Scientist: The target is the DBD domain-containing RnlA/LsoA toxin RNase from Pelistega suis, possibly just one domain of it: MAGYTQFIPAFEMVKAYGFAYKTHIEISEIDGIIGSLNLPVNYPNAAVTLLKQAALSLRTLEKSSNSEFDYTHYVHPAYRALEGHIKFLFEQMGYHIDELSVGGNHFDKDKGTSVFFLKTKKLKEHGLAARLTSGYNLYCANRHKASHFGEILGEIDTTLLIESPEDAKHRIKEVFEEIKF

The starting design is a 92-residue minibinder: QNYDIDYSKEGLKYLMKKTKYILKNNPNLTPKQRRELQQLFFLFKRMYKYYFGDDDDDVDFKLDDGIDEDDFDDGDFNYNTMRRYVRWLFRQ

Computed backbone of the complex, before any changes:
């Protein structure tokens, strides 16, 4: 750094450095967010990494004033972590979920709503069934819509876009609340 | 935050009965609330039949207003909606 000269006013140079410096996110901020989730000691390391990335996205959105056209990329790590969370819950219940699945074969969708529920009595009676069902429903409501182009219906399409930073932040926080132990 | 819905035979019967009672007796329901509670009732009815079969002797599967289950198909009614109304029911 060439150091501060006396001209341009030192106040404005400090503002420029302070602005750039204030967009920096400290690891301790991320660790604080992750710590608040109270994750079990055997939680998957990849899921923790994805949650850290989601926390970074959240802090970035909170500190940035930049406009973007689509905020979906900020929420992807959160939903990937949610997938890992669902698989973790299944493993704790004695079930293994393959790489290409999130365990959907254990759920049915209600034909009159968008509510999913566990197929088998053994699963629904497990102490983790409520967490598993809640997590799966959140995943289904959001992950597919956020990851897939919609349908083209004539001159319009049905693609879900996340067009505001407030929506993206809300979705990340929603995943954190779902995962929190 | 993770409210646990009792999916047992008794739990679903209680939820259907409570929902029907509120629909009948709460004068302050907005039209939107009334519609969503009707959908909630039919959701629990379908779950009951899914897990326990069509056991008509134990449960009144009809709403008093003559609304037919087939008239309700609301893809926007999701799990979060269900949980909010269940929590609300237990406060009533």
């Amino acid at each position: 750094m060439a150091g501060y000269t006396q001209f341009i006013p030192a106040f404005e140079m400090v503002k420029a450095y302070g602005f750039a410096y204030k967009t920096h996110i400290e690891i301790s901020e991320i660790d604080g967010i992750i710590g608040s989730l109270n994750l079990p000691v055997n939680y998957p390391n990849a899921a923790v990494t994805l949650l850290k990335q989601a926390a970074l996205s959240l802090r970035t959105l909170e500190k940035s004033s930049n406009s973007e056209f689509d905020y979906t990329h900020y929420v992807h790590p959160a939903y990937r972590a949610l997938e890992g969370h669902i698989k973790f819950l299944f493993e704790q219940m004695g079930y293994h979920i393959d790489e290409l699945s999130v365990g959907g074969n254990h759920f049915d969708k209600d034909k009159g709503t968008s509510v999913f529920f566990l197929k088998t009595k053994k699963l629904k009676e497990h102490g983790l069934a409520a967490r598993l069902t809640s997590g799966y429903n959140l995943y289904c409501a959001n992950r597919h819509k956020a990851s897939h182009f919609g349908e083209i219906l004539g001159e319009i399409d049905t693609t879900l876009l996340i067009e505001s930073p407030e929506d993206a932040k809300h979705r990340i926080k929603e995943v954190f609340e779902e995962i929190k132990f | 935050q993770n409210y646990d819905i009792d999916y047992s035979k008794e739990g679903l019967k209680y939820l259907m009965k409570k929902t029907k009672y509120i629909l009948k007796n709460n004068p302050n329901l907005t039209p939107k609330q009334r519609r969503e509670l009707q959908q909630l009732f039919f959701l629990f009815k379908r779950m009951y039949k899914y897990y326990f079969g069509d056991d008509d002797d134990d449960v009144d599967f009809k709403l008093d207003d003559g609304i037919d289950e087939d008239d309700f198909d609301d893809g926007d009614f999701n799990y979060n909606t269900m949980r909010r109304y269940v929590r609300w029911l237990f406060r009533q």

How does it sit?

Colleague: All structures and binding outcomes here are computed, not measured. The binder's helix 2 lays L43, R46, M47, Y50 and Y51 along the target's strands and loops from D108 to K124. Binder loop residues G75 and F77 hydrogen-bond to the target's S114, while Y79 in helix 3 rests on the target helix carrying T133, S134 and N137. Every residue we discuss above 100 is the target's, and the rest are the binder's.

Scientist: True or false: Y50M with F72H would outperform the starting design.

Colleague: False, it is predicted to bind far worse. Y50 hydrogen-bonds to the target's D108 and lies against F117 and K119, whereas methionine keeps only F117. Neighbouring Y51 also loses its bond to the L118 backbone. Loop position 72 makes no lasting contact either way, so I suspect the lost ring at 50, though the swaps aren't separated.

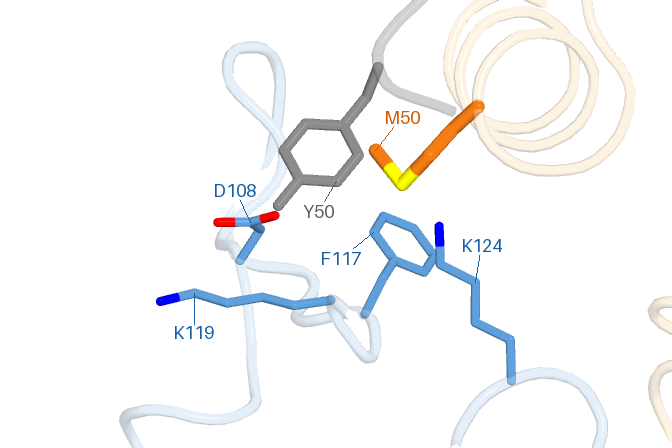
Y50M near the target's D108, F117, K119 and K124, with the old side chain gray, the new one orange and target residues blue. Here and below, any dashes link polar atoms that lie close in one sampled model; the text counts only contacts that most of the models share.

Scientist: What's your verdict on Q39S with N78D: help, hindrance or neither?

Colleague: A predicted help, and the pair becomes the running best. In helix 2, serine gives up Q39's hydrogen bond to the target's G112 backbone. Loop residue 78 only grazes S114 and V115, before and after. Binder R83 gains a salt bridge to E178, but that also appears in the previous step, so the contacts don't really explain the gain.

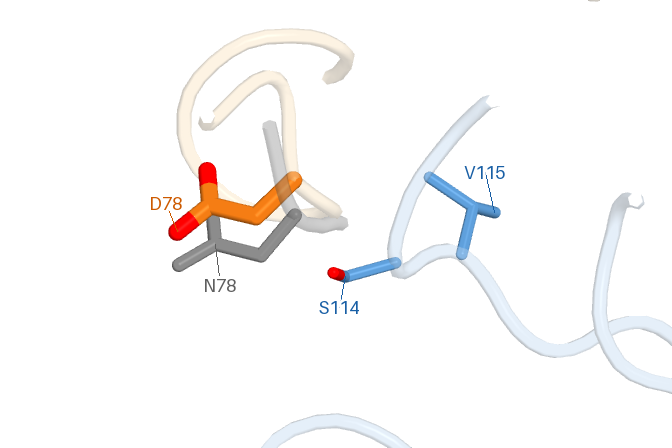
N78D beside the target's S114 and V115.

Scientist: If I skip R46Q with Y51H, do I miss a better binder?

Colleague: No, predicted binding falls sharply, and the variant has no reliable placement on the target. Glutamine lacks the charge behind R46's salt bridge to D110. Histidine is shorter than Y51, which reaches the L118 backbone and leans on F117 and K124. Either loss in helix 2 could be responsible.

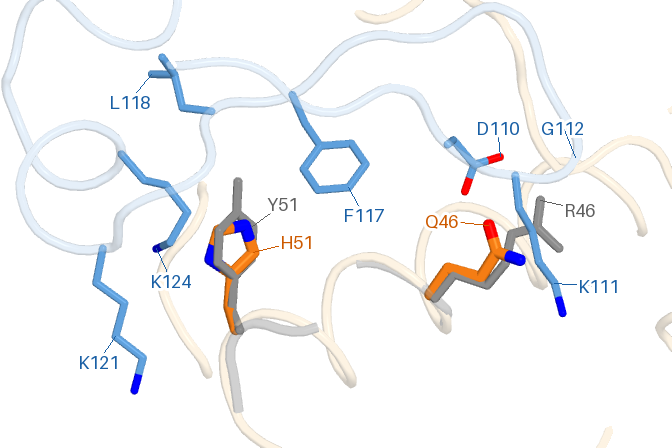
Y51H and R46Q laid onto the earlier pose, near the target's D110, K111, F117, L118 and K124.

Scientist: Do Y50H and D73Y improve binding?

Colleague: Yes, predicted binding goes up, and both carry forward. H50 stays against the target's F117 and hydrogen-bonds to the K119 backbone in place of D108, so the D108 bond looks dispensable. In the loop, D73 has no settled contact, while tyrosine lies on K111 and G112, and neighbouring D74 gains a backbone bond to G112. Either swap may contribute.

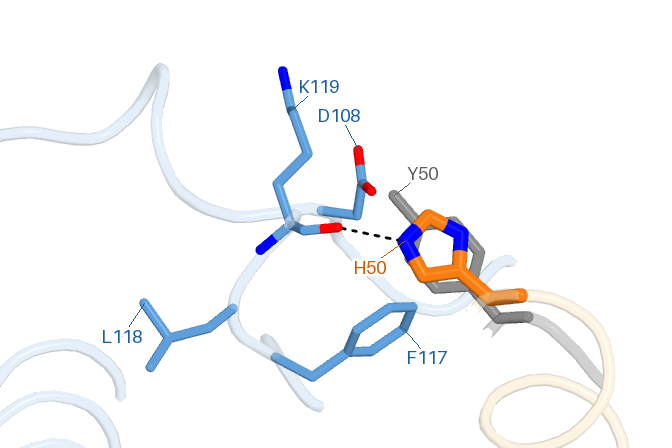
Y50H among the target's D108, F117, L118 and K119.

Scientist: True or false: G75P would beat the running best.

Colleague: True, it is expected to bind better and becomes the running best. The backbone bond to the target's S114 survives, and far along the chain, binder Y3 settles on A130, R131 and S134. Proline restricts a backbone that glycine leaves flexible, so it plausibly holds this loop in its binding shape.

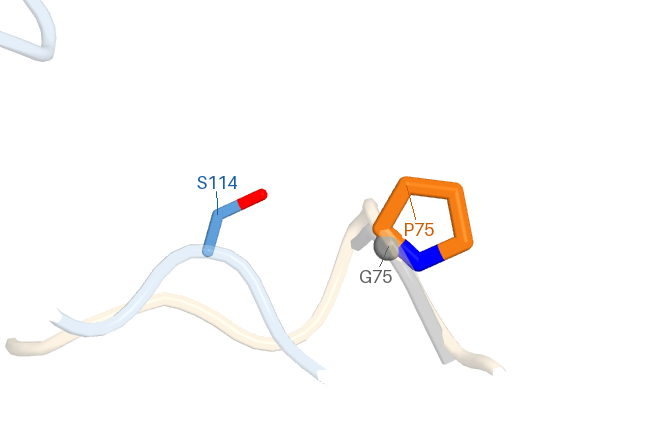
G75P next to the target's S114.

Scientist: How would you judge R46I with E69G?

Colleague: A large hindrance in the prediction, which no longer finds a trustworthy pose. R46 lies along the target's D110 and K111 and pairs with D110's charge, something a short, nonpolar isoleucine cannot do. E69 only brushes K111, though glycine could loosen its loop. Both variants lacking R46 fare badly, which suggests it matters, but each carries another swap.

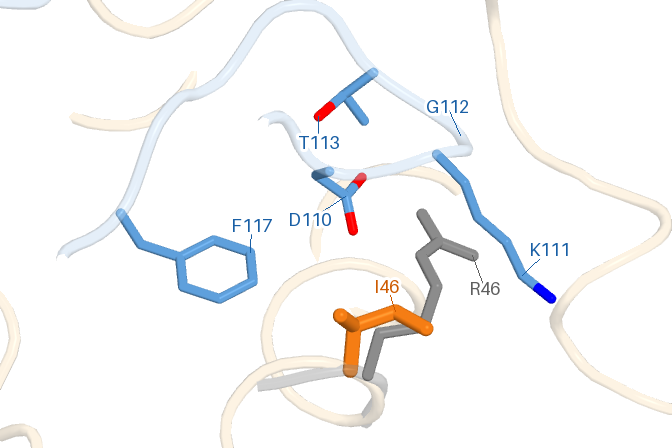
R46I laid onto the earlier pose, near the target's D110, K111, G112, T113 and F117.

Scientist: Would leaving out Y73D with D78N cost me a better binder?

Colleague: No, predicted binding is about the same, so the running best stands. Both swaps restore starting residues. Aspartate at 73 hardly reaches the target's K111 and G112, position 78 stays peripheral, and Y3 loses its helix contacts. Apparently neither Y73 nor D78 is essential here, which hints that S39 and H50 matter more in the earlier gains.

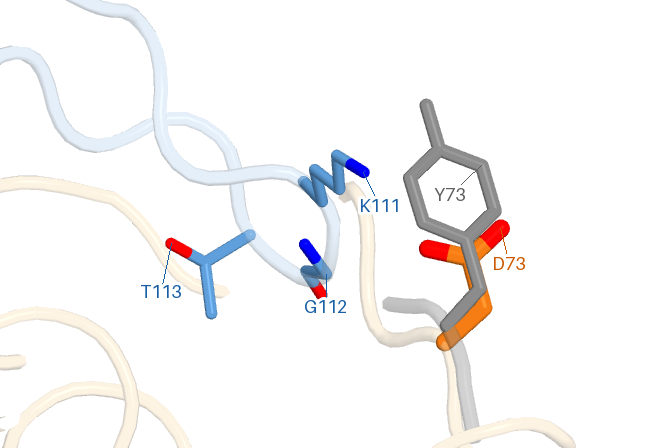
Y73D by the target's K111, G112 and T113.

Scientist: Does the binder do better with F77Y and W88L?

Colleague: No, it is modelled as binding worse. Tyrosine at loop position 77 keeps the backbone bond to the target's S114 and the contact with T113, but loses V115. An added hydroxyl may suit that nonpolar spot poorly. W88 in helix 3 has no stable target contact, yet shrinking it could disturb the binder's own fold, so the cause stays open.

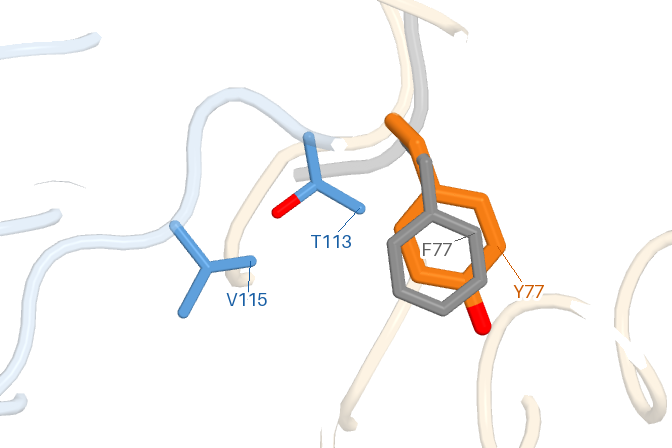
F77Y against the target's T113 and V115.

Scientist: True or false: S39Q with H50Y would outdo the running best.

Colleague: False, the prediction is weaker binding. These reversions restore hydrogen bonds from Q39 to the target's G112 backbone and from Y50 to D108. Meanwhile binder F77 loses V115, and Y51 loses T120. The larger side chains may shift how the binder sits, so added hydrogen bonds need not mean a better fit.

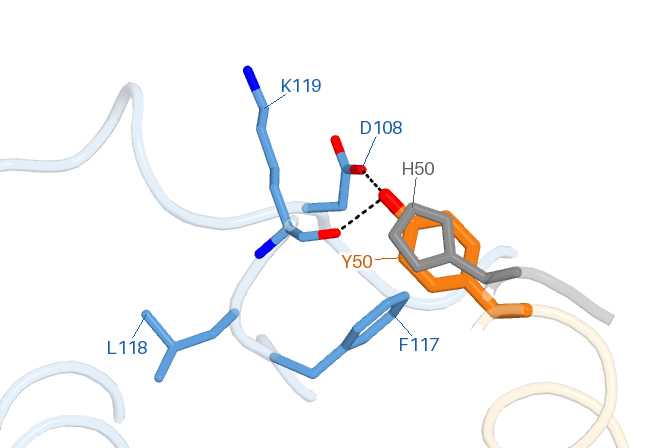
H50Y among the target's D108, F117, L118 and K119.

Scientist: Are Y51D and Y73N a help, a hindrance or neither?

Colleague: A major hindrance to predicted binding, and the pose moves. Y51 bonds to the target's L118 backbone and rests against T120, K121 and K124. Aspartate holds none of these, although its charge might seem to suit lysines. N73 also lets go of K111 and G112. Since losing Y73 is tolerated in an earlier step, Y51's long aromatic side chain is the likelier loss.

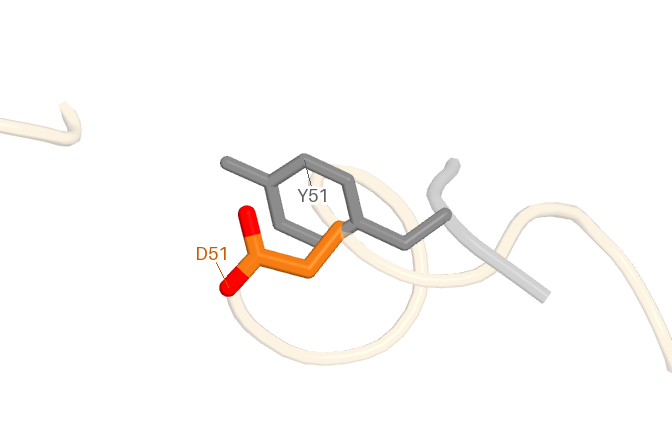
Y51D, with the old binder laid onto the new pose and no target residue close enough to draw.

Scientist: I'm tempted to drop L43H with E69S. Would I be passing up an improvement?

Colleague: No, the computed binding is about level, and the running best stays. Histidine keeps L43's contacts with the target's D110 and V115 and adds a hydrogen bond to D110. S69 gives up a marginal touch on K111, and Y3 leaves the target helix. Position 43, between an acid and a nonpolar residue, seems to accept either side chain.

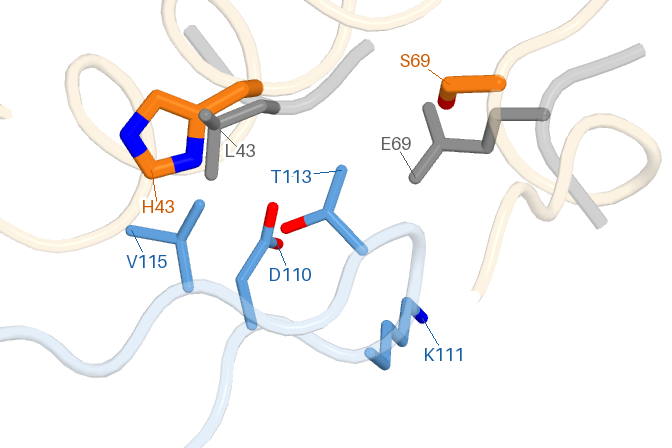
L43H and E69S near the target's D110, K111, T113 and V115.

Scientist: Does binding go up with Y3N and Y79S?

Colleague: No, it is predicted to go down. Y3, in the N-terminal loop, lies on the target's A130, R131 and S134 and bonds to the E178 backbone, and asparagine keeps none of that. Y79 spans T133, S134 and N137, while serine reaches only N137. Both swaps take a broad ring off the same helix, so this step can't divide the blame.

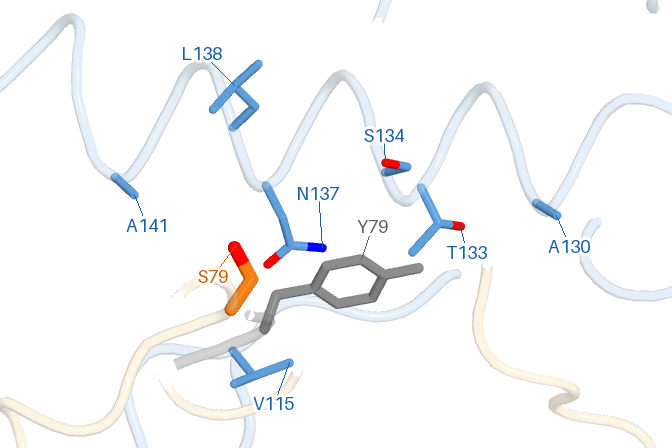
Y79S facing the target's V115, A130, T133, S134, N137, L138 and A141.

Scientist: True or false: Y3F with D78N would outperform the running best.

Colleague: False, the two are predicted to roughly tie, so neither swap is kept. Phenylalanine lacks the hydroxyl and doesn't hold Y3's place on the target helix. N78 skims S114 and V115 just as aspartate does. Y3's contacts look optional, as does the charge at 78.

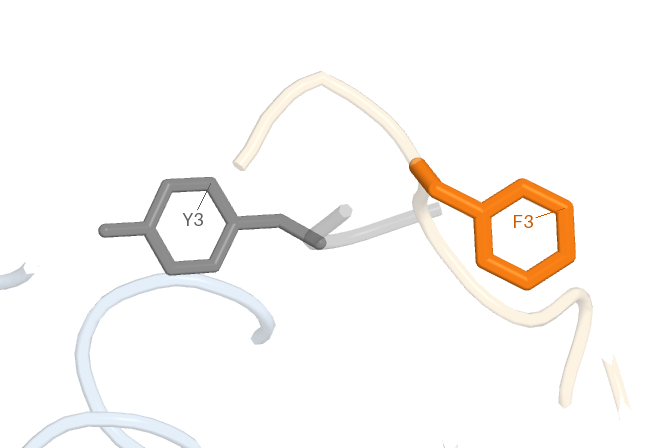
Y3F, with the old binder laid onto the new pose and no target residue within drawing range.

Scientist: And your verdict on D78Y?

Colleague: A severe hindrance, as modelled, with no dependable pose. D78 sits only at the edge of the target's S114 and V115, but it directly follows F77. With asparagine tolerated, lost charge is an unlikely cause. A bulky ring may crowd the interface or reshape the loop leading into helix 3.

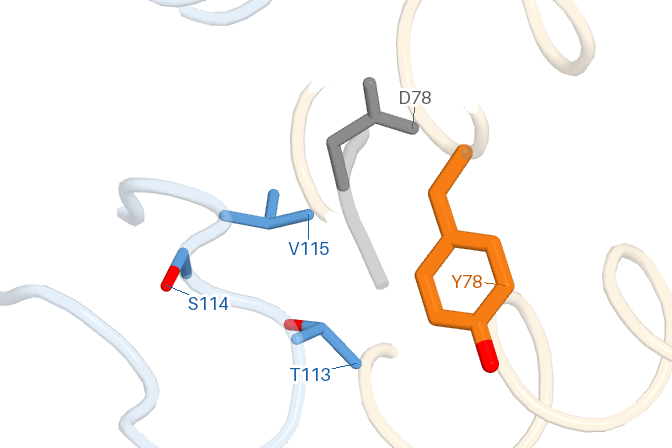
D78Y beside the target's T113, S114 and V115.

Scientist: Would I miss a better binder by skipping Y3N alone?

Colleague: No, expected binding is about the same, and Y3 stays. Its contacts with the target's A130, R131, S134 and E178 vanish, while binder D4 picks up A130 and F52 meets K124. Because Y3N alone is tolerated, the decline when it is paired with Y79S points to the loss of Y79.

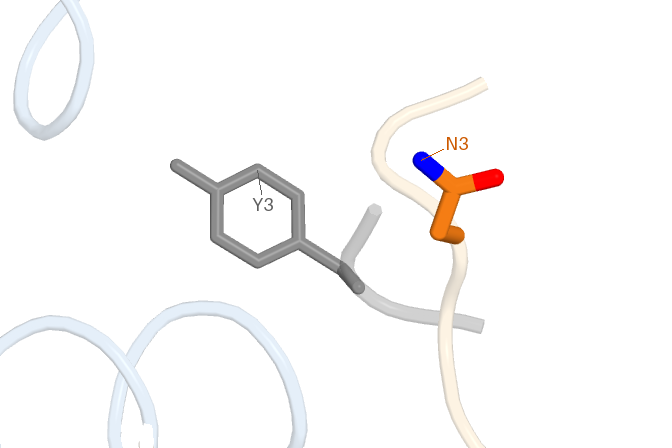
Y3N, with the old binder laid onto the new pose and no target residue near enough to show.

Scientist: Does S8Y make it bind better?

Colleague: No, it is predicted to bind far worse, and its position on the target becomes uncertain. S8, in the N-terminal loop, only just reaches the target's K124, which binder Y7 and Y51 also use. Tyrosine may be too large there, though the contacts can't confirm that.

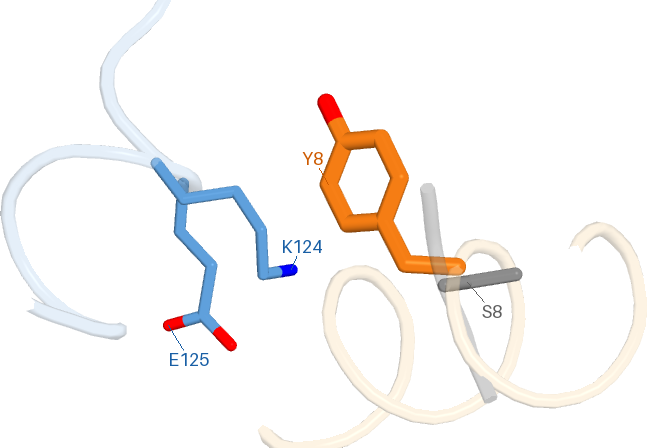
S8Y laid onto the earlier pose, near the target's K124 and E125.

Scientist: Which design comes out best overall?

Colleague: The one carrying Q39S, Y50H, D73Y, G75P and N78D. It is predicted to bind far better than the start, with a confidently modelled interface: QNYDIDYSKEGLKYLMKKTKYILKNNPNLTPKQRRELQSLFFLFKRMYKHYFGDDDDDVDFKLDDGIDEDDFYDPDFDYNTMRRYVRWLFRQ

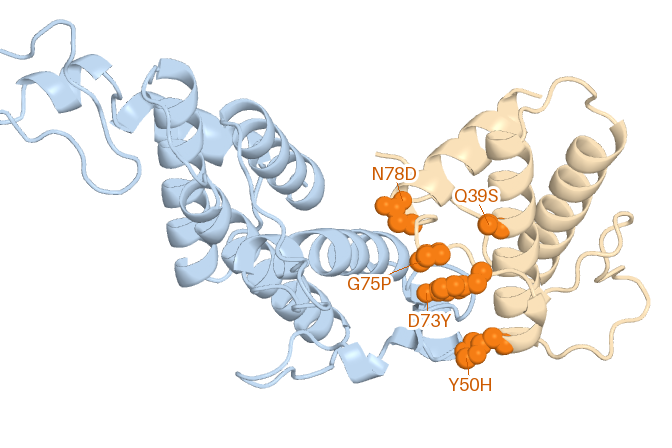
The whole final complex, with the target pale blue, the binder pale orange and side chains that differ from the start as orange spheres.

Scientist: So what does this target want from a binder?

Colleague: In helix 2, the predictions favor a long, positive R46 against the target's D110, nonpolar M47 on F117, and tyrosine at 51 reaching the L118 backbone beside K121 and K124. They also favor histidine at 50, near F117 and K119, together with a small serine at 39. Along the target's G112 to V115, they favor a loop that bonds through its backbone, with proline at 75 and phenylalanine at 77. Y79 supplies a broad ring for the target's helix. Much of this rests on paired swaps, and G75P is the only gain isolated.

Positions 3, 43 and 73 look more forgiving. The predictions argue against shortening R46, Y51 or Y79, against methionine at 50, and most directly against a bulky tyrosine at 8 or 78, where a small residue with little target contact may have no room to grow.